The binder covers a patch of helices, strands and loops on the ribosomal protein S18 acetylase RimI from Anoxynatronum. It is a 94-residue minibinder that faces this surface with its first and third helices.

Target sequence: MKIQYHQSSLQDAPDMFTLFQQLKQEQQEVSFTDATNTEDIITWMNTEGNYFYVARTNQQVIGVLRATRGTCEQQHACHVTIAVSSDYRQQGIAKSLVLFGLSDLKTAGVKIARALIFSDNKASLNTLMAAGFSISGSIVKHHYHHQRNTYIDDVILFKEL

Starting binder sequence: SLEGMTPEERRRAERISEIQDREAETIGDILDAIHAAEEAPEDRAEAVEEIRAAIDRQEARVARYPALGPEERRQLGRNIAYMRRMLRRVEALQ

The predicted pose of the binder on its target:
Amino acid sequence: MKIQYHQSSLQDAPDMFTLFQQLKQEQQEVSFTDATNTEDIITWMNTEGNYFYVARTNQQVIGVLRATRGTCEQQHACHVTIAVSSDYRQQGIAKSLVLFGLSDLKTAGVKIARALIFSDNKASLNTLMAAGFSISGSIVKHHYHHQRNTYIDDVILFKEL
Amino acid sequence: SLEGMTPEERRRAERISEIQDREAETIGDILDAIHAAEEAPEDRAEAVEEIRAAIDRQEARVARYPALGPEERRQLGRNIAYMRRMLRRVEALQ
């Protein structure tokens, strides 16, 4: 099986929608799951400052990286969000997709990428640190974790491009 | 990309990736230990010793790999500094 990585195009949008519906069913990623149809995804891709990258096979999109670029005095920076199909995790796809997207964002003039990751999300923390991100700090006890019945931190990560 | 890399370049990249992976695992374990220590006072002393030992091991890994470039050393060093801040957070609970 060969995984291809590229910036998303209109041809990817239906398969991106399928992945987002899968993630919504699994309750894993809120930001990607508020699309109601393929046109919403096309609108997102056409929004200034949004960059979408896909990891895919011929048959399906298996991972998406979104980067939202800041405006005005912040247009040197972006915030990244990554999701990979539960069927394809632990194969290095998330790391490869992040590295691909950051390389392209660098050519677009982005100088720094940031992420906020829940402190109990080891998979995302591992992916970003393996891709060369550094931790700059925490937002201490930023959200309630219902299963642990306690508050957990958000970890702040960044990588200069 | 790994395309066009010599075997030596590939081995270096894999070793650096392994060190980064170990650091990520260590940070994940430290964050779990902090959460547990903040909710369970009786476990705090053990958590401090485990966190300190884990940080020392990661510092040793970074120090003994001369093939790390300046950017990798900065990235790994920032993460070790974060680990030390987390250690102080648990120490302050005692």
């Amino acid at each position: 099986m060969k995984i291809q990585y590229h910036q998303s195009s209109l041809q990817d949008a239906p398969d991106m929608f399928t992945l987002f519906q899968q993630l919504k069913q699994e309750q894993q990623e809120v930001s990607f799951t508020d699309a109601t149809n393929t046109e919403d995804i096309i609108t997102w891709m056409n929004t200034e400052g949004n960059y979408f990258y896909v990891a895919r096979t011929n048959q399906q999109v298996i991972g998406v990286l979104r980067a939202t670029r800041g405006t005005c005095e912040q247009q040197h920076a972006c915030h990244v969000t990554i999701a990979v199909s539960s069927d394809y995790r632990q194969q290095g796809i998330a790391k490869s997709l992040v590295l691909f997207g950051l390389s392209d964002l660098k050519t677009a003039g982005v100088k720094i990428a940031r992420a906020l990751i829940f402190s109990d999300n080891k998979a995302s923390l591992n992916t970003l640190m393996a891709a060369g991100f550094s931790i700059s700090g925490s937002i201490v006890k930023h959200h309630y974790h219902h299963q642990r019945n306690t508050y957990i931190d958000d970890v702040i990560l960044f990588k200069e491009l | 990309s790994l395309e066009g890399m010599t075997p030596e370049e590939r081995r270096r990249a894999e070793r650096i990736s392994e060190i980064q992976d170990r650091e990520a695992e260590t940070i994940g374990d430290i964050l779990d230990a902090i959460h547990a220590a903040e909710e369970a006072p009786e476990d705090r002393a053990e958590a401090v010793e485990e966190i300190r030992a884990a940080i020392d091991r990661q510092e040793a890994r970074v120090a003994r790999y001369p093939a790390l470039g300046p950017e990798e050393r900065r990235q790994l060093g920032r993460n070790i500094a974060y680990m030390r801040r987390m250690l102080r957070r648990v120490e302050a609970l005692q």

All structures and outcomes here come from computation, and none from experiment. Each trial mutates the parent sequence, meaning the best binder so far, and is compared with it.

## Trial 1

Problem: What does Ala24Val + Tyr82Leu + Arg85Gly do to the starting binder?

Solution: Computed binding drops sharply, and the parent stays. In the parent, Ala24 rests on target Asn126 and Met129, Tyr82 lies against target Ile135 and Gly137 and hydrogen-bonds to Ser138, and Arg85 bonds to the target backbone at Ser136. The variant has no reliably modelled position on the target, so the loss cannot be traced to one mutation.

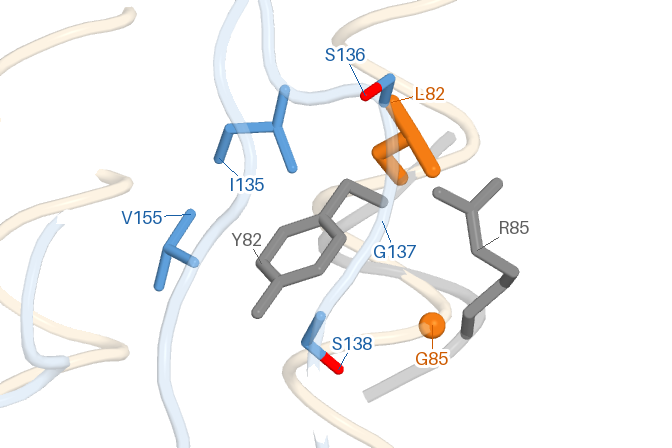
Tyr82Leu and Arg85Gly near target Ile135 to Ser138, with old side chains gray, new ones orange and target residues blue. These views use one predicted model apiece and draw its polar contacts as dashes; the text counts only contacts that most of the models share.

## Trial 2

Problem: How does Ala36Glu, on the first helix, fare?

Solution: Predicted binding is about the same, and the parent is retained. Neither side chain makes steady contact with the target. Binder Glu39 loses its hydrogen bond to target Thr150, apparently at little cost.

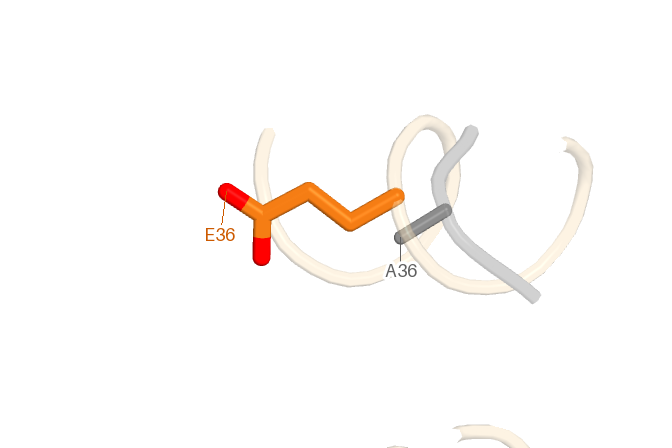
Ala36Glu, with no target residue close enough to draw.

## Trial 3

Problem: What follows from Ala24Ile + Tyr82Arg?

Solution: The variant is predicted to bind far worse and is discarded. Its placement is too uncertain to show new contacts. Isoleucine may crowd target Asn126 and Met129, or charged arginine may be a poor substitute for the ring lying on target Ile135 and Gly137.

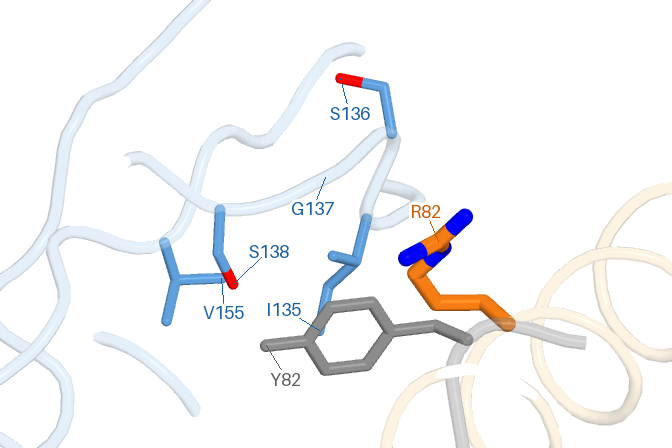
Tyr82Arg laid onto the parent's pose, beside target Ile135, Gly137 and Ser138.

## Trial 4

Problem: Which way does Gly28Ser + Arg78Ile move computed binding?

Solution: It goes down, so the parent stands. Ser28, like the glycine, only grazes target Lys122. Ile78 still sits against target Ser134 and Phe158 but cannot make arginine's hydrogen bond to Ser134. Binder Asp29 also loses its salt bridge to target Lys122, and binder Gln75 its bond to the Met129 backbone. New contacts, including a salt bridge from binder Arg74 to target Glu160, seem not to compensate.

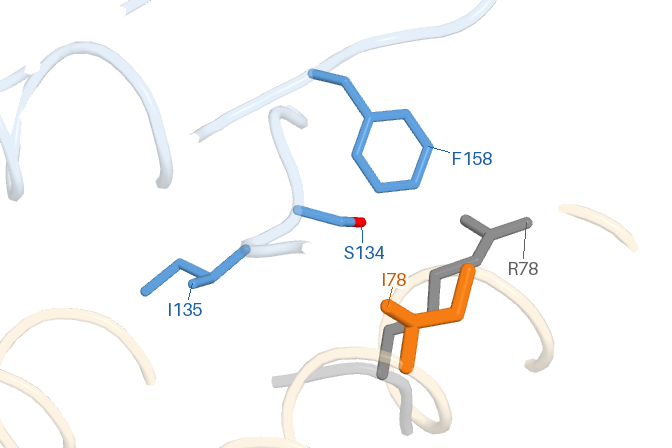
Arg78Ile beside target Ser134, Ile135 and Phe158.

## Trial 5

Problem: What is the effect of Gln75Met + Arg78Leu + Asn79His on the third helix?

Solution: This binder is predicted to bind worse and is dropped. In the parent, Gln75 hydrogen-bonds to the target backbone at Met129 and Phe133, Arg78 to target Ser134, and Asn79 to the backbone of target Ile135. No dependable pose emerges for the variant. Methionine and leucine lack those polar groups and histidine has a different shape, so the network is probably disrupted.

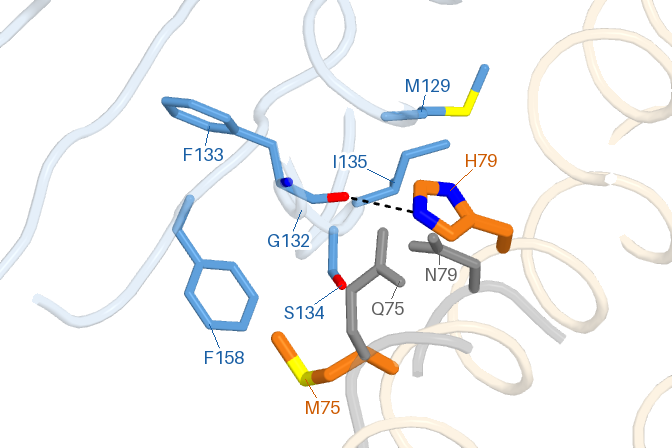
Gln75Met and Asn79His near target Met129, Phe133, Ser134 and Ile135.

## Trial 6

Problem: How does Arg73Gln, on the same helix, compare with the parent?

Solution: Computed binding is essentially unchanged, and the parent remains. Neither residue engages the target consistently, which likely explains why the positive charge is dispensable.

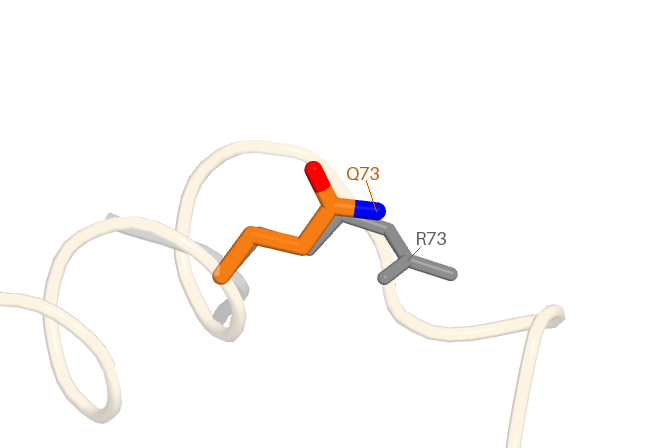
Arg73Gln, with no target residue within drawing distance.

## Trial 7

Problem: What happens with Ala24Met + Asp32His + Gln75Phe?

Solution: Computed binding goes down, and the mutations are set aside. Histidine removes the negative charge that pairs Asp32 with target Lys122 and Arg148. Phenylalanine cannot make Gln75's backbone hydrogen bonds, and methionine adds bulk near target Met129. Any of these could matter, since the model cannot place the variant with confidence.

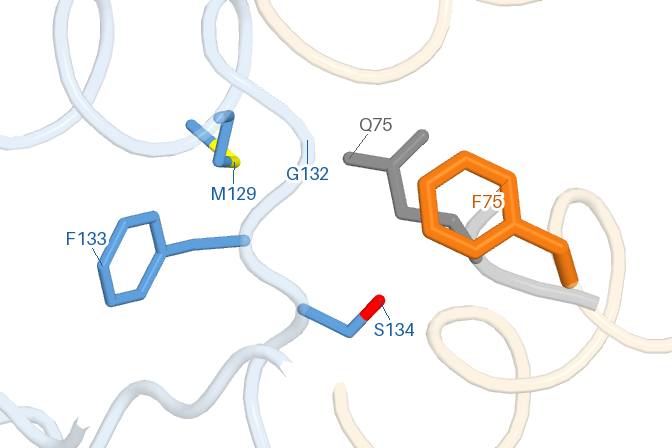
Gln75Phe beside target Met129, Gly132, Phe133 and Ser134.

## Trial 8

Problem: What does Ser17Asp + Gln20Leu + Arg85Ala do?

Solution: The variant is predicted to bind far better and becomes the parent sequence. Gln20 only brushed target Met129, Ala130 and Gly132, whereas Leu20 settles onto Ala130, a nonpolar pairing that binder Ala24 now joins. Asp17 gives up serine's hydrogen bond to target Lys95, but binder Asp21 gains a salt bridge to that lysine. Ala85 loses the bond to the target's Ser136 backbone, and binder Ile27, Leu31 and Glu39 also shed contacts. This trial alone cannot apportion the gain.

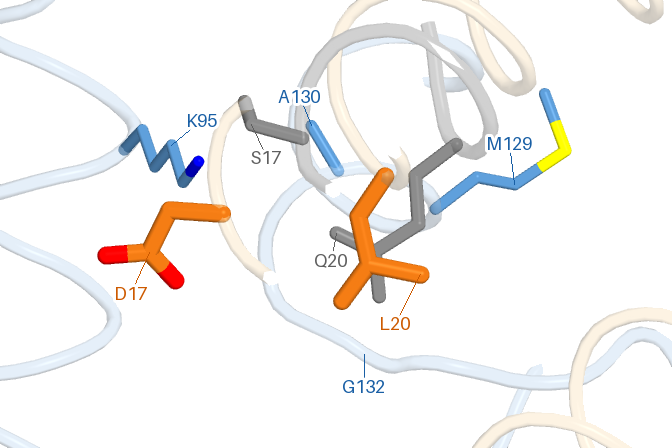
Gln20Leu and Ser17Asp near target Lys95, Met129 and Ala130.

## Trial 9

Problem: How does the reversion Leu20Gln fare by itself?

Solution: Computed binding falls steeply, so leucine stays. Gln20 again merely skims the surface, binder Ala24 leaves target Ala130, and Asp17 replaces Asp21 as the binder's partner for target Lys95. This single mutation shows that Leu20 matters in the prediction, probably because it covers a nonpolar spot that suits an amide poorly.

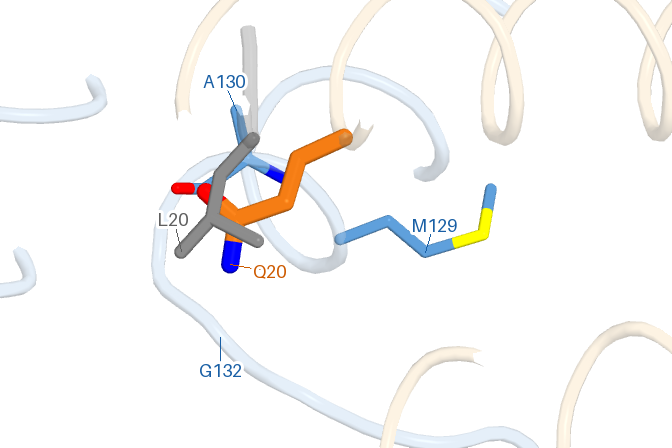
Leu20Gln beside target Met129, Ala130 and Gly132.

## Trial 10

Problem: What is the result of Leu20Thr + Glu25Ala?

Solution: The pair is predicted to bind much worse and is not kept. The shorter, more polar Thr20 contacts target Met129 instead of Ala130, and Ala25 loses glutamate's faint contact with target Asn126. Binder His35 and Asn79 lose hydrogen bonds to the target backbone at Ser119 and Phe133, respectively. Removing leucine is the likelier cause, though it is not isolated here.

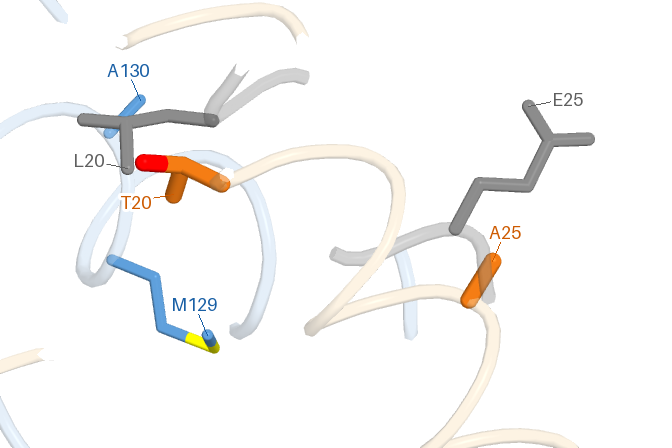
Leu20Thr and Glu25Ala near target Met129 and Ala130, with the old binder laid onto the new pose.

## Trial 11

Problem: What does Gly28Phe, midway along the first helix, do?

Solution: Computed binding goes down by a large margin, and glycine is retained. Glycine barely reaches the target, while the ring presses on target Asp120 and Lys122. Binder Glu25 replaces Asp29 in pairing with Lys122, and binder His35 loses its bond to the Ser119 backbone. Despite the added contact, a bulky nonpolar group probably fits badly among these charges.

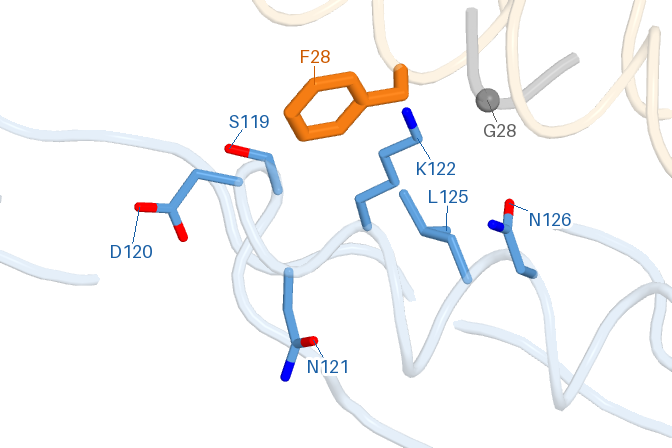
Gly28Phe beside target Asp120, Lys122 and Asn126.

## Trial 12

Problem: How does Met86Gln, on the third helix, affect the binder?

Solution: Computed binding goes up, making this the new parent sequence. Both side chains have only marginal contact with target Asp153. A polar amide may be a better neighbor for that charge, but the contacts do not explain the gain.

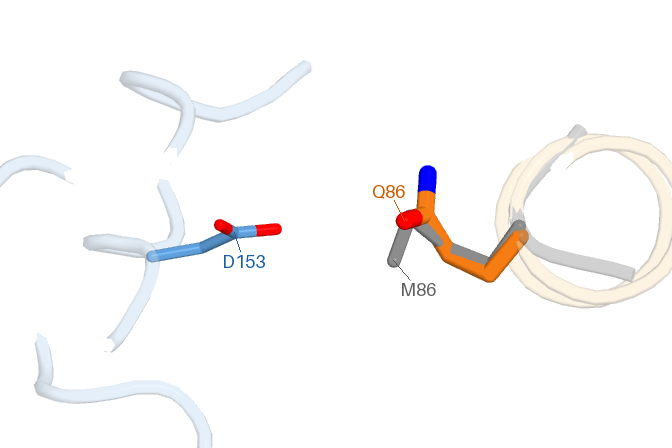
Met86Gln near target Asp153.

## Trial 13

Problem: What comes of Glu39Trp + Arg89Lys?

Solution: The variant is predicted to bind far worse, leaving the parent in place. In the parent, Glu39 forms a salt bridge with target Arg148, and Arg89 with target Asp153. Tryptophan removes the first charge, while lysine keeps the second with less reach. The variant's pose is unreliable, so neither can be singled out.

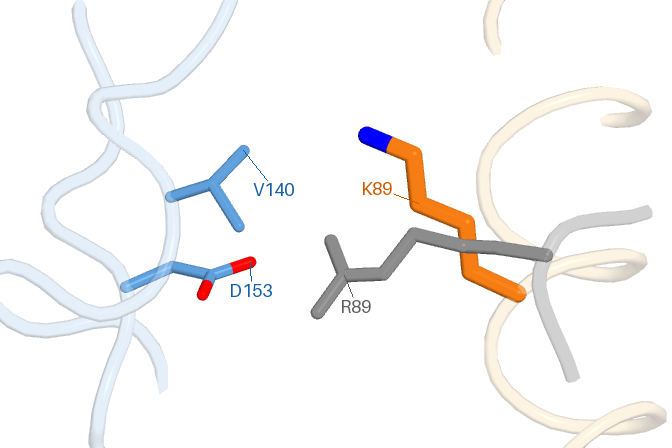
Arg89Lys laid onto the parent's pose, near target Val140 and Asp153.

## Trial 14

Problem: What does Ala24Val do on its own?

Solution: Computed binding drops heavily, and alanine stays. Valine meets the same target residues, Asn126, Met129 and Ala130, but binder Leu20 comes off Ala130 and binder Asn79 loses its bond to the Phe133 backbone. The branched side chain probably wedges the surfaces apart. That fits the earlier losses with valine, isoleucine and methionine here, although those involved other mutations.

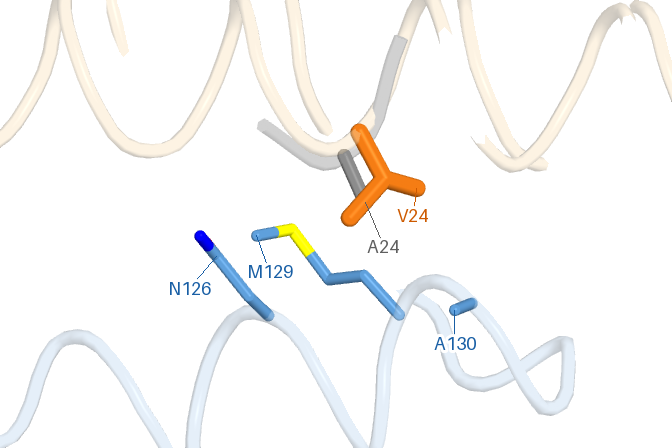
Ala24Val against target Asn126, Met129 and Ala130.

## Trial 15

Problem: How does Ile27Lys + Glu39Arg + Gln75Lys fare?

Solution: Predicted binding is far worse, and none of the mutations is carried forward. No trustworthy pose is found, but each is a plausible liability. Lys27 puts a charge where isoleucine lies on target Met129, Arg39 could repel target Arg148, and Lys75 lacks the amide that bonds to the target backbone.

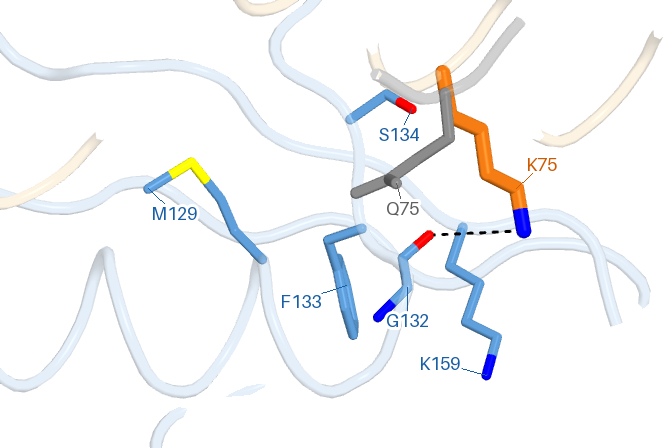
Gln75Lys near target Met129, Phe133 and Lys159.

## Trial 16

Problem: What is the effect of Leu20Gln + Glu25Lys + Ile27Tyr?

Solution: Computed binding goes far down, so the parent holds. Gln20 does contact target Ala130 this time, and Tyr27 stays on target Met129. Lys25 has no steady partner, and binder Asn79 stops packing against target Ile135. These modest shifts hardly explain the loss, but Leu20Gln was costly alone, suggesting that position 20 needs nonpolar character as well as contact.

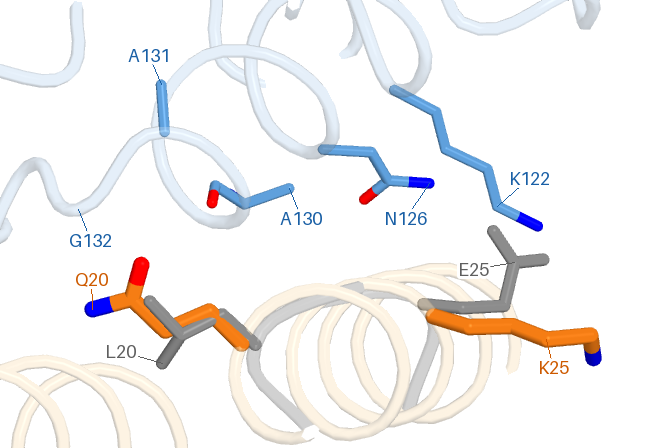
Leu20Gln and Glu25Lys near target Lys122, Asn126 and Ala130.

## Trial 17

Problem: How does Ala24Ser compare with the parent?

Solution: Computed binding holds about level, and the parent keeps its alanine. Serine stays against target Met129 and Ala130, trading contact with Asn126 for a hydrogen bond to the Ala130 backbone. Together with the valine result, this suggests that small size matters more here than polarity.

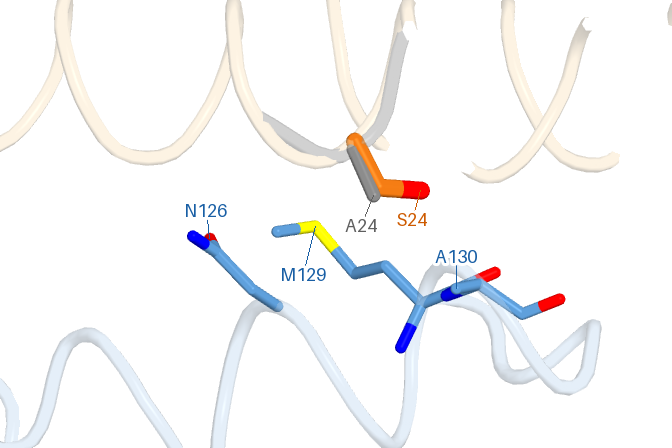
Ala24Ser beside target Asn126, Met129 and Ala130.

## Trial 18

Problem: What does Glu18Arg + His35Gln do?

Solution: The variant is predicted to bind better, and both mutations are kept. Position 18 has no steady target contact before or after. Gln35 gives up histidine's hydrogen bond to the target's Ser119 backbone and only skirts Ser119 and Arg148. The contacts offer no explanation, and neither mutation can be credited alone.

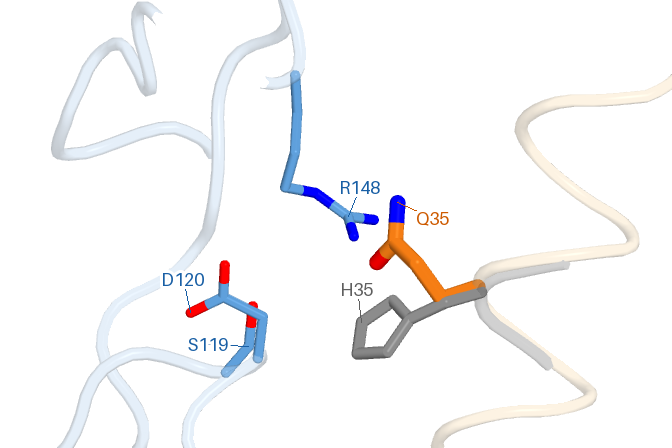
His35Gln near target Ser119, Asp120 and Arg148.

## What the target asks of a binder

The best design carries Ser17Asp + Glu18Arg + Gln20Leu + His35Gln + Arg85Ala + Met86Gln. It is predicted to bind far better than the starting binder, with a confidently modelled interface.

Final binder sequence: SLEGMTPEERRRAERIDRILDREAETIGDILDAIQAAEEAPEDRAEAVEEIRAAIDRQEARVARYPALGPEERRQLGRNIAYMRAQLRRVEALQ

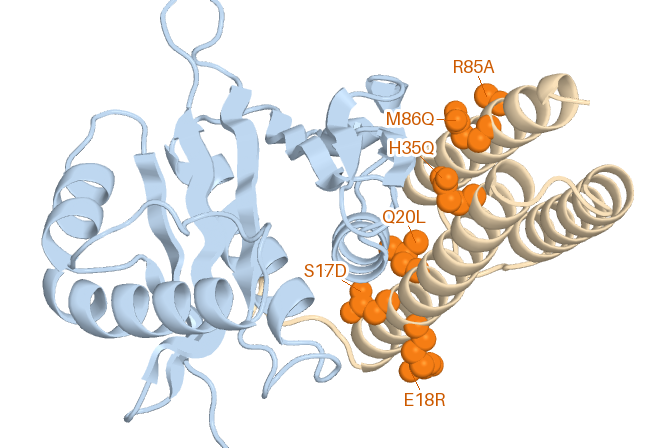
The whole final complex, with the target pale blue, the binder pale orange and side chains that differ from the start as orange spheres.

On the binder's first helix, the predictions favor a close, mostly nonpolar fit around target Met129 and Ala130: leucine at position 20, alanine or serine at 24, and Ile27 alongside. Acidic binder residues complement the target's positive charges, with Asp17 and Asp21 at Lys95, Asp29 and Asp32 at Lys122, and Glu39 at Arg148.

On the third helix, they favor keeping Gln75, Arg78 and Asn79 to hydrogen-bond along target Met129 and Phe133 to Ile135, the Tyr82 ring on target Ile135, Gly137 and Ser138, and Arg89 opposite target Asp153. Support for these is less direct, since they were changed only in combinations. Glutamine is preferred to methionine at binder position 86, while the substitutions tried at 36 and 73 make little difference.

The predictions argue against polar replacements for Leu20, larger side chains at 24, a bulky ring at 28, and combinations that strip the binder's hydrogen-bonding groups or remove or reverse its paired charges.